# Interface substitutions in a minibinder against a bacterial DNA methyltransferase

Target, a bacterial methylated-DNA--[protein]-cysteine S-methyltransferase: MIYYTGFENKTFGKIFLAKTEKGLCIVTLRQTLENFIQHLQQRFDLEITQNDQQLAPIVQQLNEYFKRRRKEFQIVIDWDCIVSSFDRKVLQKLVHVPFGQRISYQGLAQLVGKPKAARAVGNALGRNPMPIIIPCHRVVRKDGGIGGYSAGIEIKCKLLELESYQSTS

Starting binder, an 85-residue miniprotein: SLKEFVKALKGMPPNKQIKYSRRIIIYIHREIEEKGGSLSSEEREEILEIIEMLMAILQQIKNNENARDLLQILMELREDLNAQQ

This is the structural model for those sequences.
Amino acid sequence: MIYYTGFENKTFGKIFLAKTEKGLCIVTLRQTLENFIQHLQQRFDLEITQNDQQLAPIVQQLNEYFKRRRKEFQIVIDWDCIVSSFDRKVLQKLVHVPFGQRISYQGLAQLVGKPKAARAVGNALGRNPMPIIIPCHRVVRKDGGIGGYSAGIEIKCKLLELESYQSTS
Amino acid sequence: SLKEFVKALKGMPPNKQIKYSRRIIIYIHREIEEKGGSLSSEEREEILEIIEMLMAILQQIKNNENARDLLQILMELREDLNAQQ
Repeated sequence: MIYYTGFENKTFGKIFLAKTEKGLCIVTLRQTLENFIQHLQQRFDLEITQNDQQLAPIVQQLNEYFKRRRKEFQIVIDWDCIVSSFDRKVLQKLVHVPFGQRISYQGLAQLVGKPKAARAVGNALGRNPMPIIIPCHRVVRKDGGIGGYSAGIEIKCKLLELESYQSTS
Repeated sequence: SLKEFVKALKGMPPNKQIKYSRRIIIYIHREIEEKGGSLSSEEREEILEIIEMLMAILQQIKNNENARDLLQILMELREDLNAQQ
């Protein structure tokens, strides 16, 4: 059984999320319900059902984060839903990069024990199925450039601004 | 056999091609990890052939994020396996 819900955020638009019995498995930003369901159908051989109550604790934590009242998530992630073993290792290290902090692609490559694999790290981040919760927006270029973001550079900028909120310069 | 199943994927709708390709790729990653890079030449060649077959199927699916991601993963896996010769 896959449970899902959706909610609206003024800044980030429509957010959908789904969980398996093992934990959270997908988060989408600014997607239609139809596209979100198609993503689930392409990944799982399980019945898909809307259940707001099953996901309410996660939605509450996201809303607290958007209001800057939460800096850490207490959410169980279904890591078995990550296809690539390399991606799983990258994303598992990334989950520990704290709110308001940043790491370079090269720095994250070093944390996973593959210091020459910064490009492969970038590709793994582009496949992140749970943005915000797994904080790929916190990975930036070593020269200070923002880098890419799967949901668009505008959203990455807004997440970084949210985490800095005192920065106006 | 796995090779025969992959051949059968060609006749399936795109959503099933993506879903089952995803399962096969997960299986391949686990097989490689369990052997710690100690694949025989025959095992490596068989996996490379399956990778090429999956890429050919997924390349026909246009404008789909999941298919694109799986293709990228397959290309990276092929590159890794070829580097271990």

The site runs from target His39 to Asp45 and from Asp80 to Lys89, with Asn123 and Arg127 alongside. The binder meets it mainly through helices 2 and 4. All structures and effects here are computed, and none is measured in a laboratory.

Each variant is compared with the parent, the best design up to that point. Substitutions always refer to the binder.

## Around target Val83 and Arg127

The first variant combines p.Gln72Val and p.Glu76Lys in helix 4. Both original residues hydrogen-bond to target Asn123, and both engage Arg127, Gln72 by a hydrogen bond and Glu76 by a salt bridge. Compared with the parent, the variant shows a large loss of predicted affinity. Val72 only grazes these partners, and Lys76 shifts toward target Phe86 and Ala120. Dismantling the polar network is the likely cause.

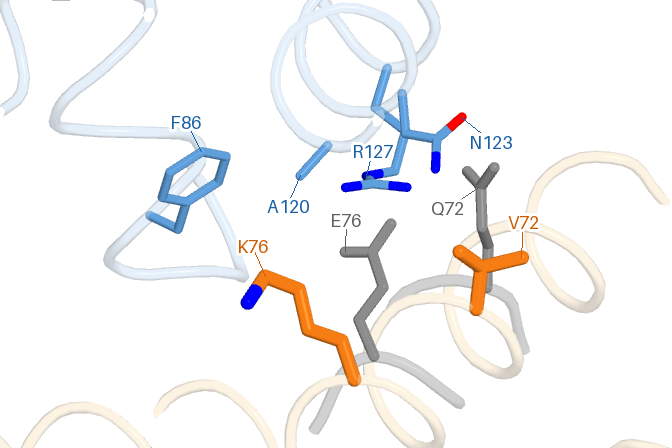
Substitutions p.Gln72Val and p.Glu76Lys near target Asn123 and Arg127, with old side chains gray, new ones orange and target residues blue. Only one of the repeated predictions is pictured each time, with dashes for its possible hydrogen bonds; the description keeps to bonds found in a majority of the models.

In helix 2, p.Arg22Glu is paired with p.Ile25Thr. Both original residues rest on target Val83, and Arg22 also lies against Arg43 and hydrogen-bonds to the Cys81 backbone. Once the pair is introduced, the design is predicted to be a much weaker binder. No reliable pose emerges. Glutamate cannot donate that hydrogen bond and threonine offers less nonpolar surface, so either may contribute.

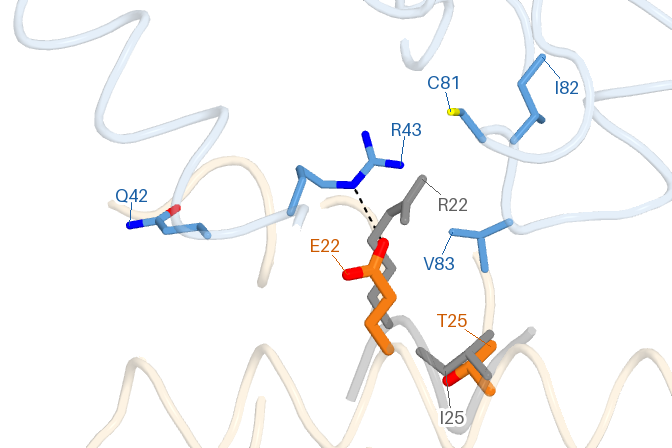
Substitutions p.Arg22Glu and p.Ile25Thr with target Arg43, Cys81 and Val83.

Next, p.Arg22Glu accompanies p.Glu76Arg, altering the residues that bond to target Cys81 and Arg127. The binder is now expected to bind far less readily. Its placement is again uncertain, possibly because the charge reversals disturb both helices' contacts at once.

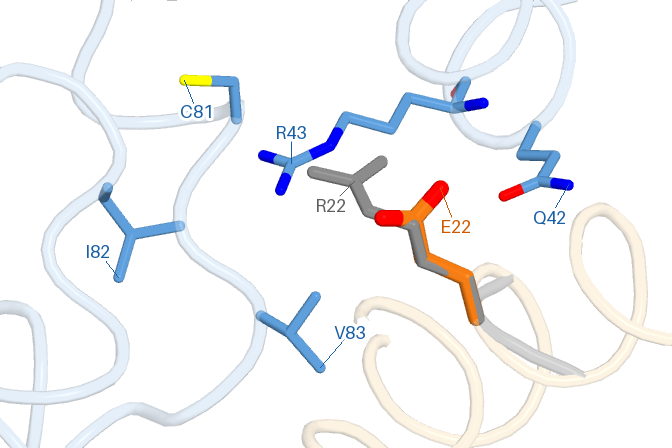
Substitution p.Arg22Glu, laid onto the parent's pose, near target Arg43, Cys81 and Val83.

Substitutions p.His29Leu and p.Ile73Thr replace a histidine lying against target Ser84 and Ser85 and an isoleucine touching Val83, Ser84 and Arg127. With both, predicted affinity falls steeply. The model finds no dependable arrangement. Leucine may suit the serines poorly, or threonine may cover Val83 too thinly.

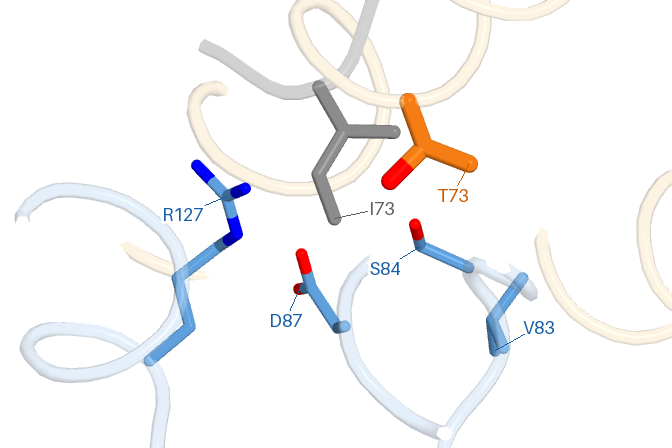
Substitution p.Ile73Thr with target Val83, Ser84 and Arg127.

Another variant joins p.Arg22Trp, beside target Arg43 and Val83, with p.Asn64Ser, at a loop residue that hydrogen-bonds to Gln42. Relative to the parent, it shows a large loss of computed affinity. The pose is unresolved, so contacts cannot explain the result, although serine may be too short to reach Gln42.

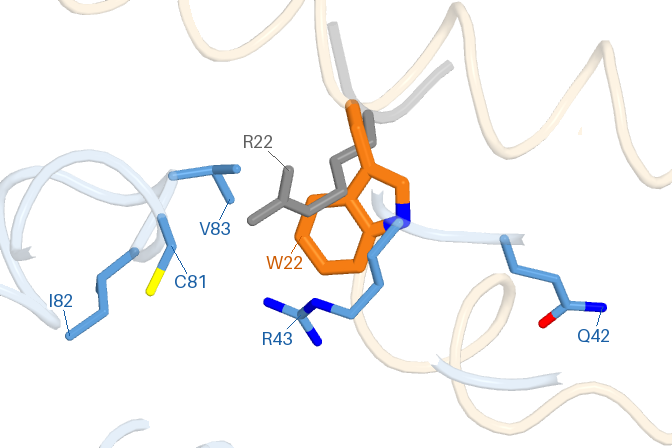
Substitution p.Arg22Trp near target Gln42, Arg43 and Val83.

The single substitution p.Glu76Thr alters the partner of target Asn123 and Arg127. It makes the design a weaker binder in the prediction. Thr76 holds no stable contact, and binder Glu65 leaves target His39. Glutamate's reach and charge appear useful here, despite the nearby negative charge of target Asp87.

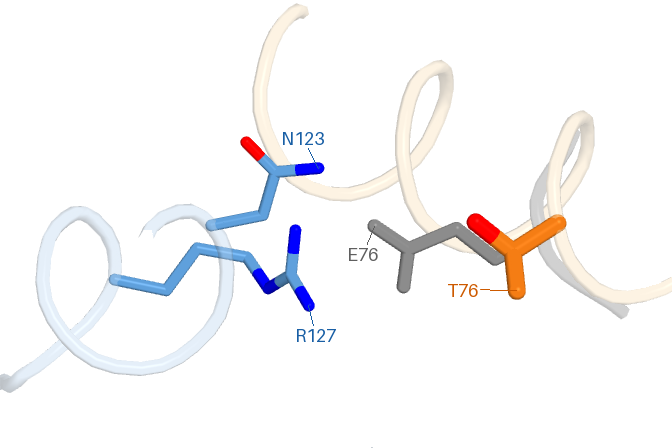
Substitution p.Glu76Thr with target Asn123 and Arg127.

## The edge from target His39 to Asp45

Substitutions p.Lys19Trp and p.Arg22Trp replace a lysine that touches target Gln42 and pairs with Asp45, and the arginine bonded to Cys81. The binder is now modelled as binding less readily. Both rings keep the packing contacts, and Trp19 bonds to the target Phe44 backbone, so there is evidently room for them. However, the Cys81 bond and the salt bridges from binder positions 19 and 23 to Asp45 disappear, which probably outweighs the gains.

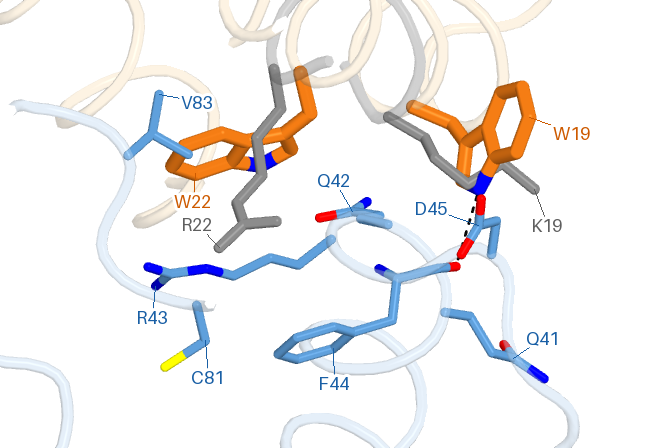
Substitutions p.Lys19Trp and p.Arg22Trp with target Arg43, Phe44, Asp45 and Val83.

Substitution p.Glu65Lys reverses the charge of a helix 4 residue resting on target His39. Affinity is expected to stay about the same. Lys65 hydrogen-bonds to the target Gly126 backbone, while binder His29 loses Ser85 and Leu70 loses Val83. These changes may roughly cancel.

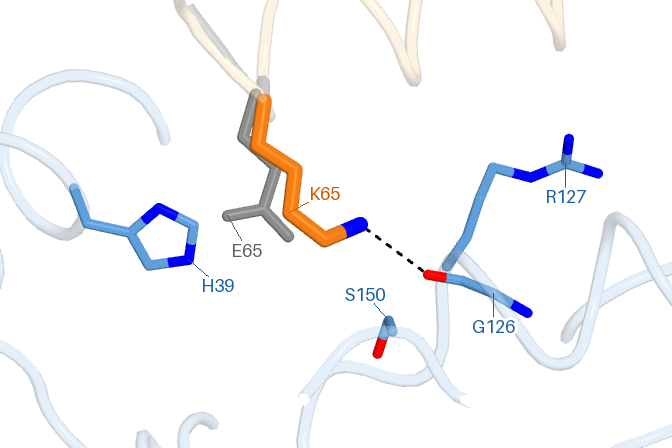
Substitution p.Glu65Lys with target His39 and Gly126.

The next variant carries p.Lys19Arg and p.Tyr27His. Lys19 contacts target Gln42 and Asp45, whereas Tyr27 has no lasting partner. Against the parent, the variant shows a gain in predicted affinity, and it becomes the new parent. Arg19 lies along target residues 42 to 45 and hydrogen-bonds to the Gln41 and Phe44 backbones, and binder Glu33 gains a salt bridge to Arg88. Arginine's several donors plausibly suit these backbone carbonyls. His27 makes no steady contact, but an indirect contribution remains possible.

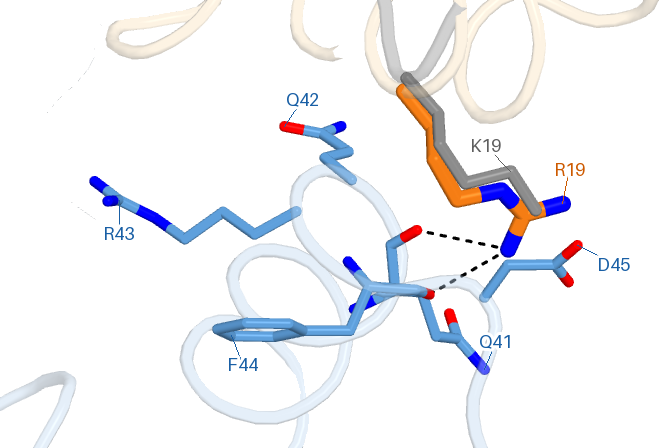
Substitution p.Lys19Arg with target Gln41, Gln42, Phe44 and Asp45.

## Along helix 2 and its flanks

Substitution p.Arg22Met, at the residue bonded to target Cys81, comes with p.Arg30Glu, at one that brushes Asp80. Together they yield a much weaker predicted binder. Met22 still touches Arg43 and Val83 but loses the hydrogen bond, and Glu30 has no partner. Binder Arg19 also leaves Gln42, and Glu33 leaves Arg88. The missing bond, repulsion between Glu30 and Asp80, or both could be responsible.

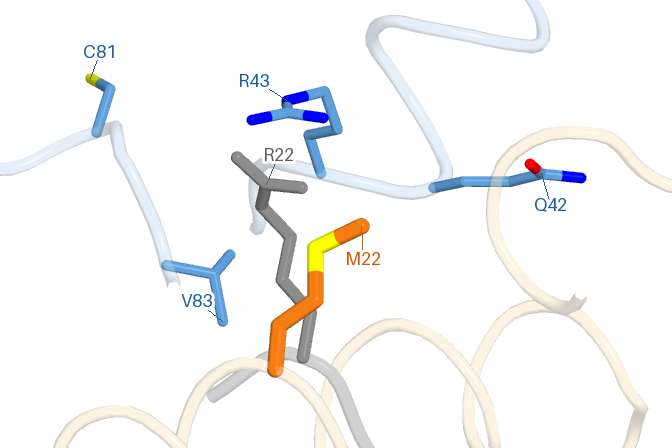
Substitution p.Arg22Met with target Arg43, Cys81 and Val83.

Substitution p.Glu33Ala shortens the residue that forms a salt bridge with target Arg88. The binder is now predicted to engage the target less readily. Ala33 makes no sustained contact, suggesting that this position needs a side chain long enough to reach the target.

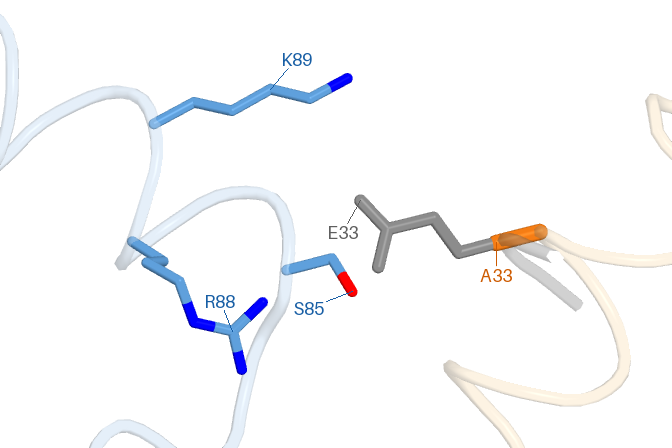
Substitution p.Glu33Ala with target Ser85, Arg88 and Lys89.

Substitutions p.Arg23Met and p.Glu76Arg replace the salt-bridge partners of target Asp45 and Arg127, respectively. With this pair, affinity is expected to decrease. Met23 has no steady contact, Arg76 only skims target Phe86 and Ala120, and binder Gln72 loses its bond to Asn123. The result fits a preference for glutamate at 76, though the two effects are not separated.

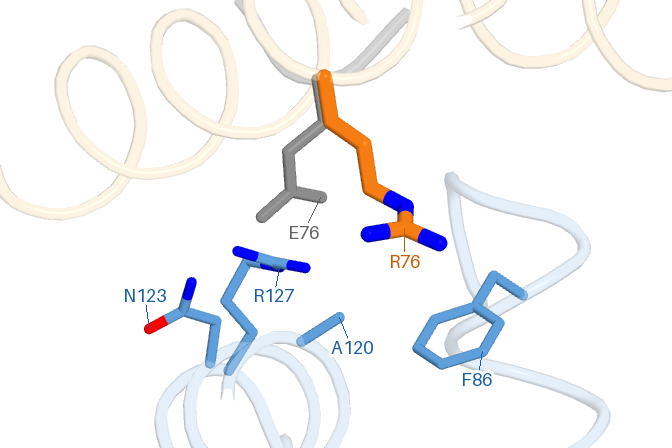
Substitution p.Glu76Arg with target Phe86, Ala120, Asn123 and Arg127.

Substitution p.His29Asp changes a residue that, in this parent, rests on target Ser84. The variant shows a gain in computed affinity and takes over as parent. Asp29 touches both serines and hydrogen-bonds to the Ser85 side chain and backbone, while binder Glu33 switches from Arg88 to Lys89. Ser85 lies at the start of a target helix, where a short carboxylate is well suited to accept hydrogen bonds, and this probably explains the gain.

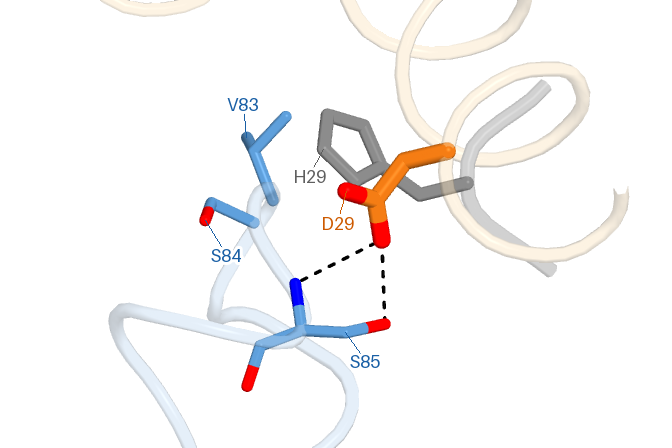
Substitution p.His29Asp with target Val83, Ser84 and Ser85.

## The rim and the Val83 patch

Substitution p.Glu65Lys recurs in this parent, where Glu65 still touches target His39. The design becomes neither a tighter nor a weaker binder in the prediction. Lys65 again reaches the target Gly126 backbone, apparently exchanging one peripheral contact for another.

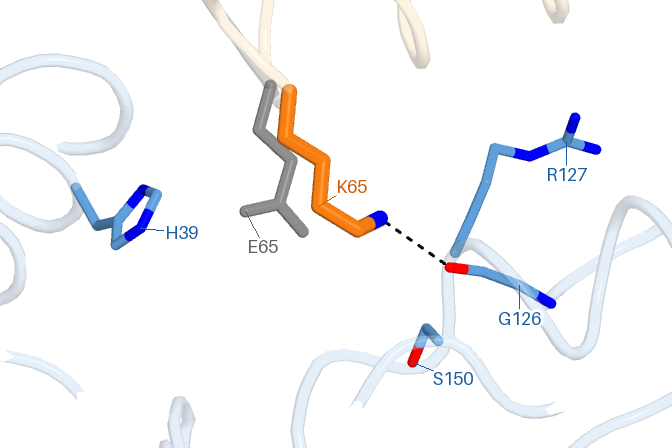
Substitution p.Glu65Lys with target His39, Gly126 and Arg127.

Here p.Arg22Met is combined with p.Ile26Lys. Both original residues touch target Val83, and Arg22 bonds to Cys81. The binder is expected to bind much as before. Both replacements keep contact with Val83, and Lys26 hydrogen-bonds to the target Asp80 backbone, although binder Glu65 leaves His39. The new bond may replace the one lost at Cys81. Alternatively, methionine may cost little, and the earlier loss may owe more to p.Arg30Glu.

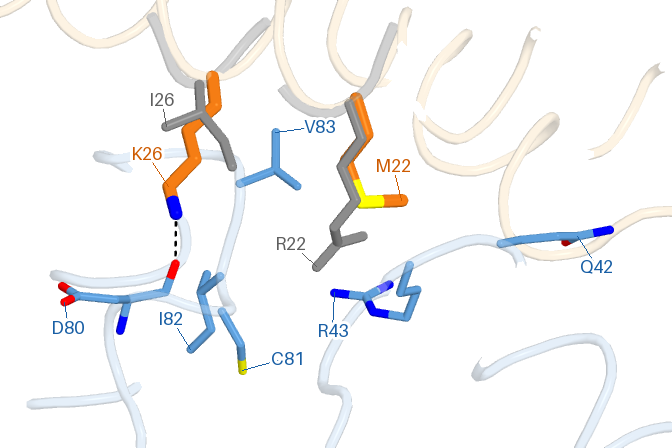
Substitutions p.Arg22Met and p.Ile26Lys with target Arg43, Asp80, Cys81 and Val83.

Substitution p.Arg23Lys affects a residue with no stable target contact in this parent. Predicted affinity stays essentially level. Lys23 forms a salt bridge with target Asp45, which perhaps adds little because binder Arg19 already engages that residue.

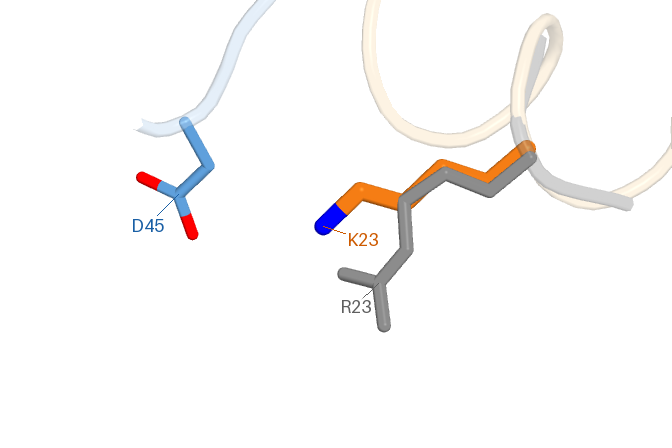
Substitution p.Arg23Lys with target Asp45.

Substitution p.Glu33Phe replaces a residue touching target Ser85 and paired with Lys89, while p.Lys62Ala changes a loop residue without a target partner. Compared with the parent, the variant shows no clear change in modelled affinity. Phe33 keeps the Ser85 contact without the salt bridge, Ala62 remains unengaged, and binder Glu65 leaves His39. Unlike alanine at 33, the ring reaches the target, so packing may stand in for charge pairing.

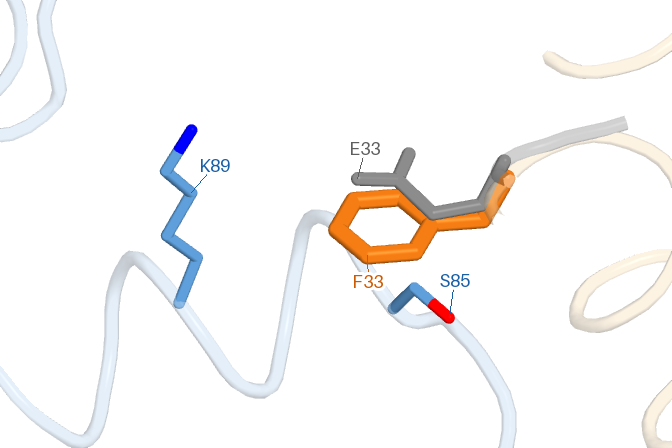
Substitution p.Glu33Phe with target Ser85 and Lys89.

Substitution p.Ile25Phe enlarges a residue resting on target Val83, and p.Glu79Gln neutralizes one with no steady contact. With both, the design is predicted to be a much weaker binder. Phe25 touches Val83 and Ser84, and binder Asn66 gains a bond to the His39 backbone. However, Arg22 loses its Cys81 bond and Asp29 its packing against both serines. The ring may wedge helix 2 away from the target, though an effect of Gln79 is not excluded.

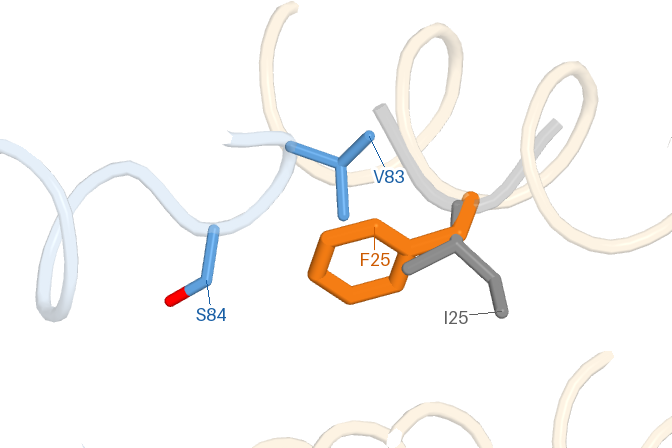
Substitution p.Ile25Phe with target Val83 and Ser84.

## The resulting design

The best design carries p.Lys19Arg, p.Tyr27His and p.His29Asp. It is predicted to bind more tightly than the starting binder, with a confidently modelled interface.

Final binder: SLKEFVKALKGMPPNKQIRYSRRIIIHIDREIEEKGGSLSSEEREEILEIIEMLMAILQQIKNNENARDLLQILMELREDLNAQQ

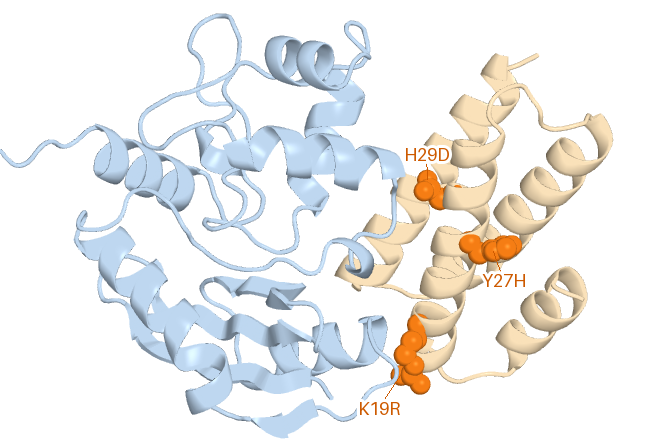
The final complex, with the target pale blue, the binder pale orange and the side chains that differ from the start as orange spheres.

## What the target favors

The predictions favor a compact nonpolar patch over target Val83, supplied by binder Ile25, Ile26, Leu70, Ile73 and the stem of Arg22, with polar contacts around it. The clearest preferences are aspartate at binder position 29, for target Ser85, and glutamate at 76, which works beside Gln72 on Asn123 and Arg127. Arginine at 19, tested only alongside His27, suits the target backbone and Asp45, while binder Asn15, Asn64 and Asn66 hydrogen-bond to neighbouring Gln42.

Position 33 appears to need reach more than charge, and a long hydrogen-bond donor at 22 or 26 may help hold the target backbone at Asp80 and Cys81. Position 65 accepts either charge, and 23 accepts arginine or lysine.

The predictions argue against shortening Glu33 or Glu76. On the weaker evidence of paired substitutions, they also disfavor a positive charge at 76, acids at 22 or 30, threonine at 25 or 73, phenylalanine at 25, leucine at 29, serine at 64, valine at 72, and tryptophan at 19 or 22.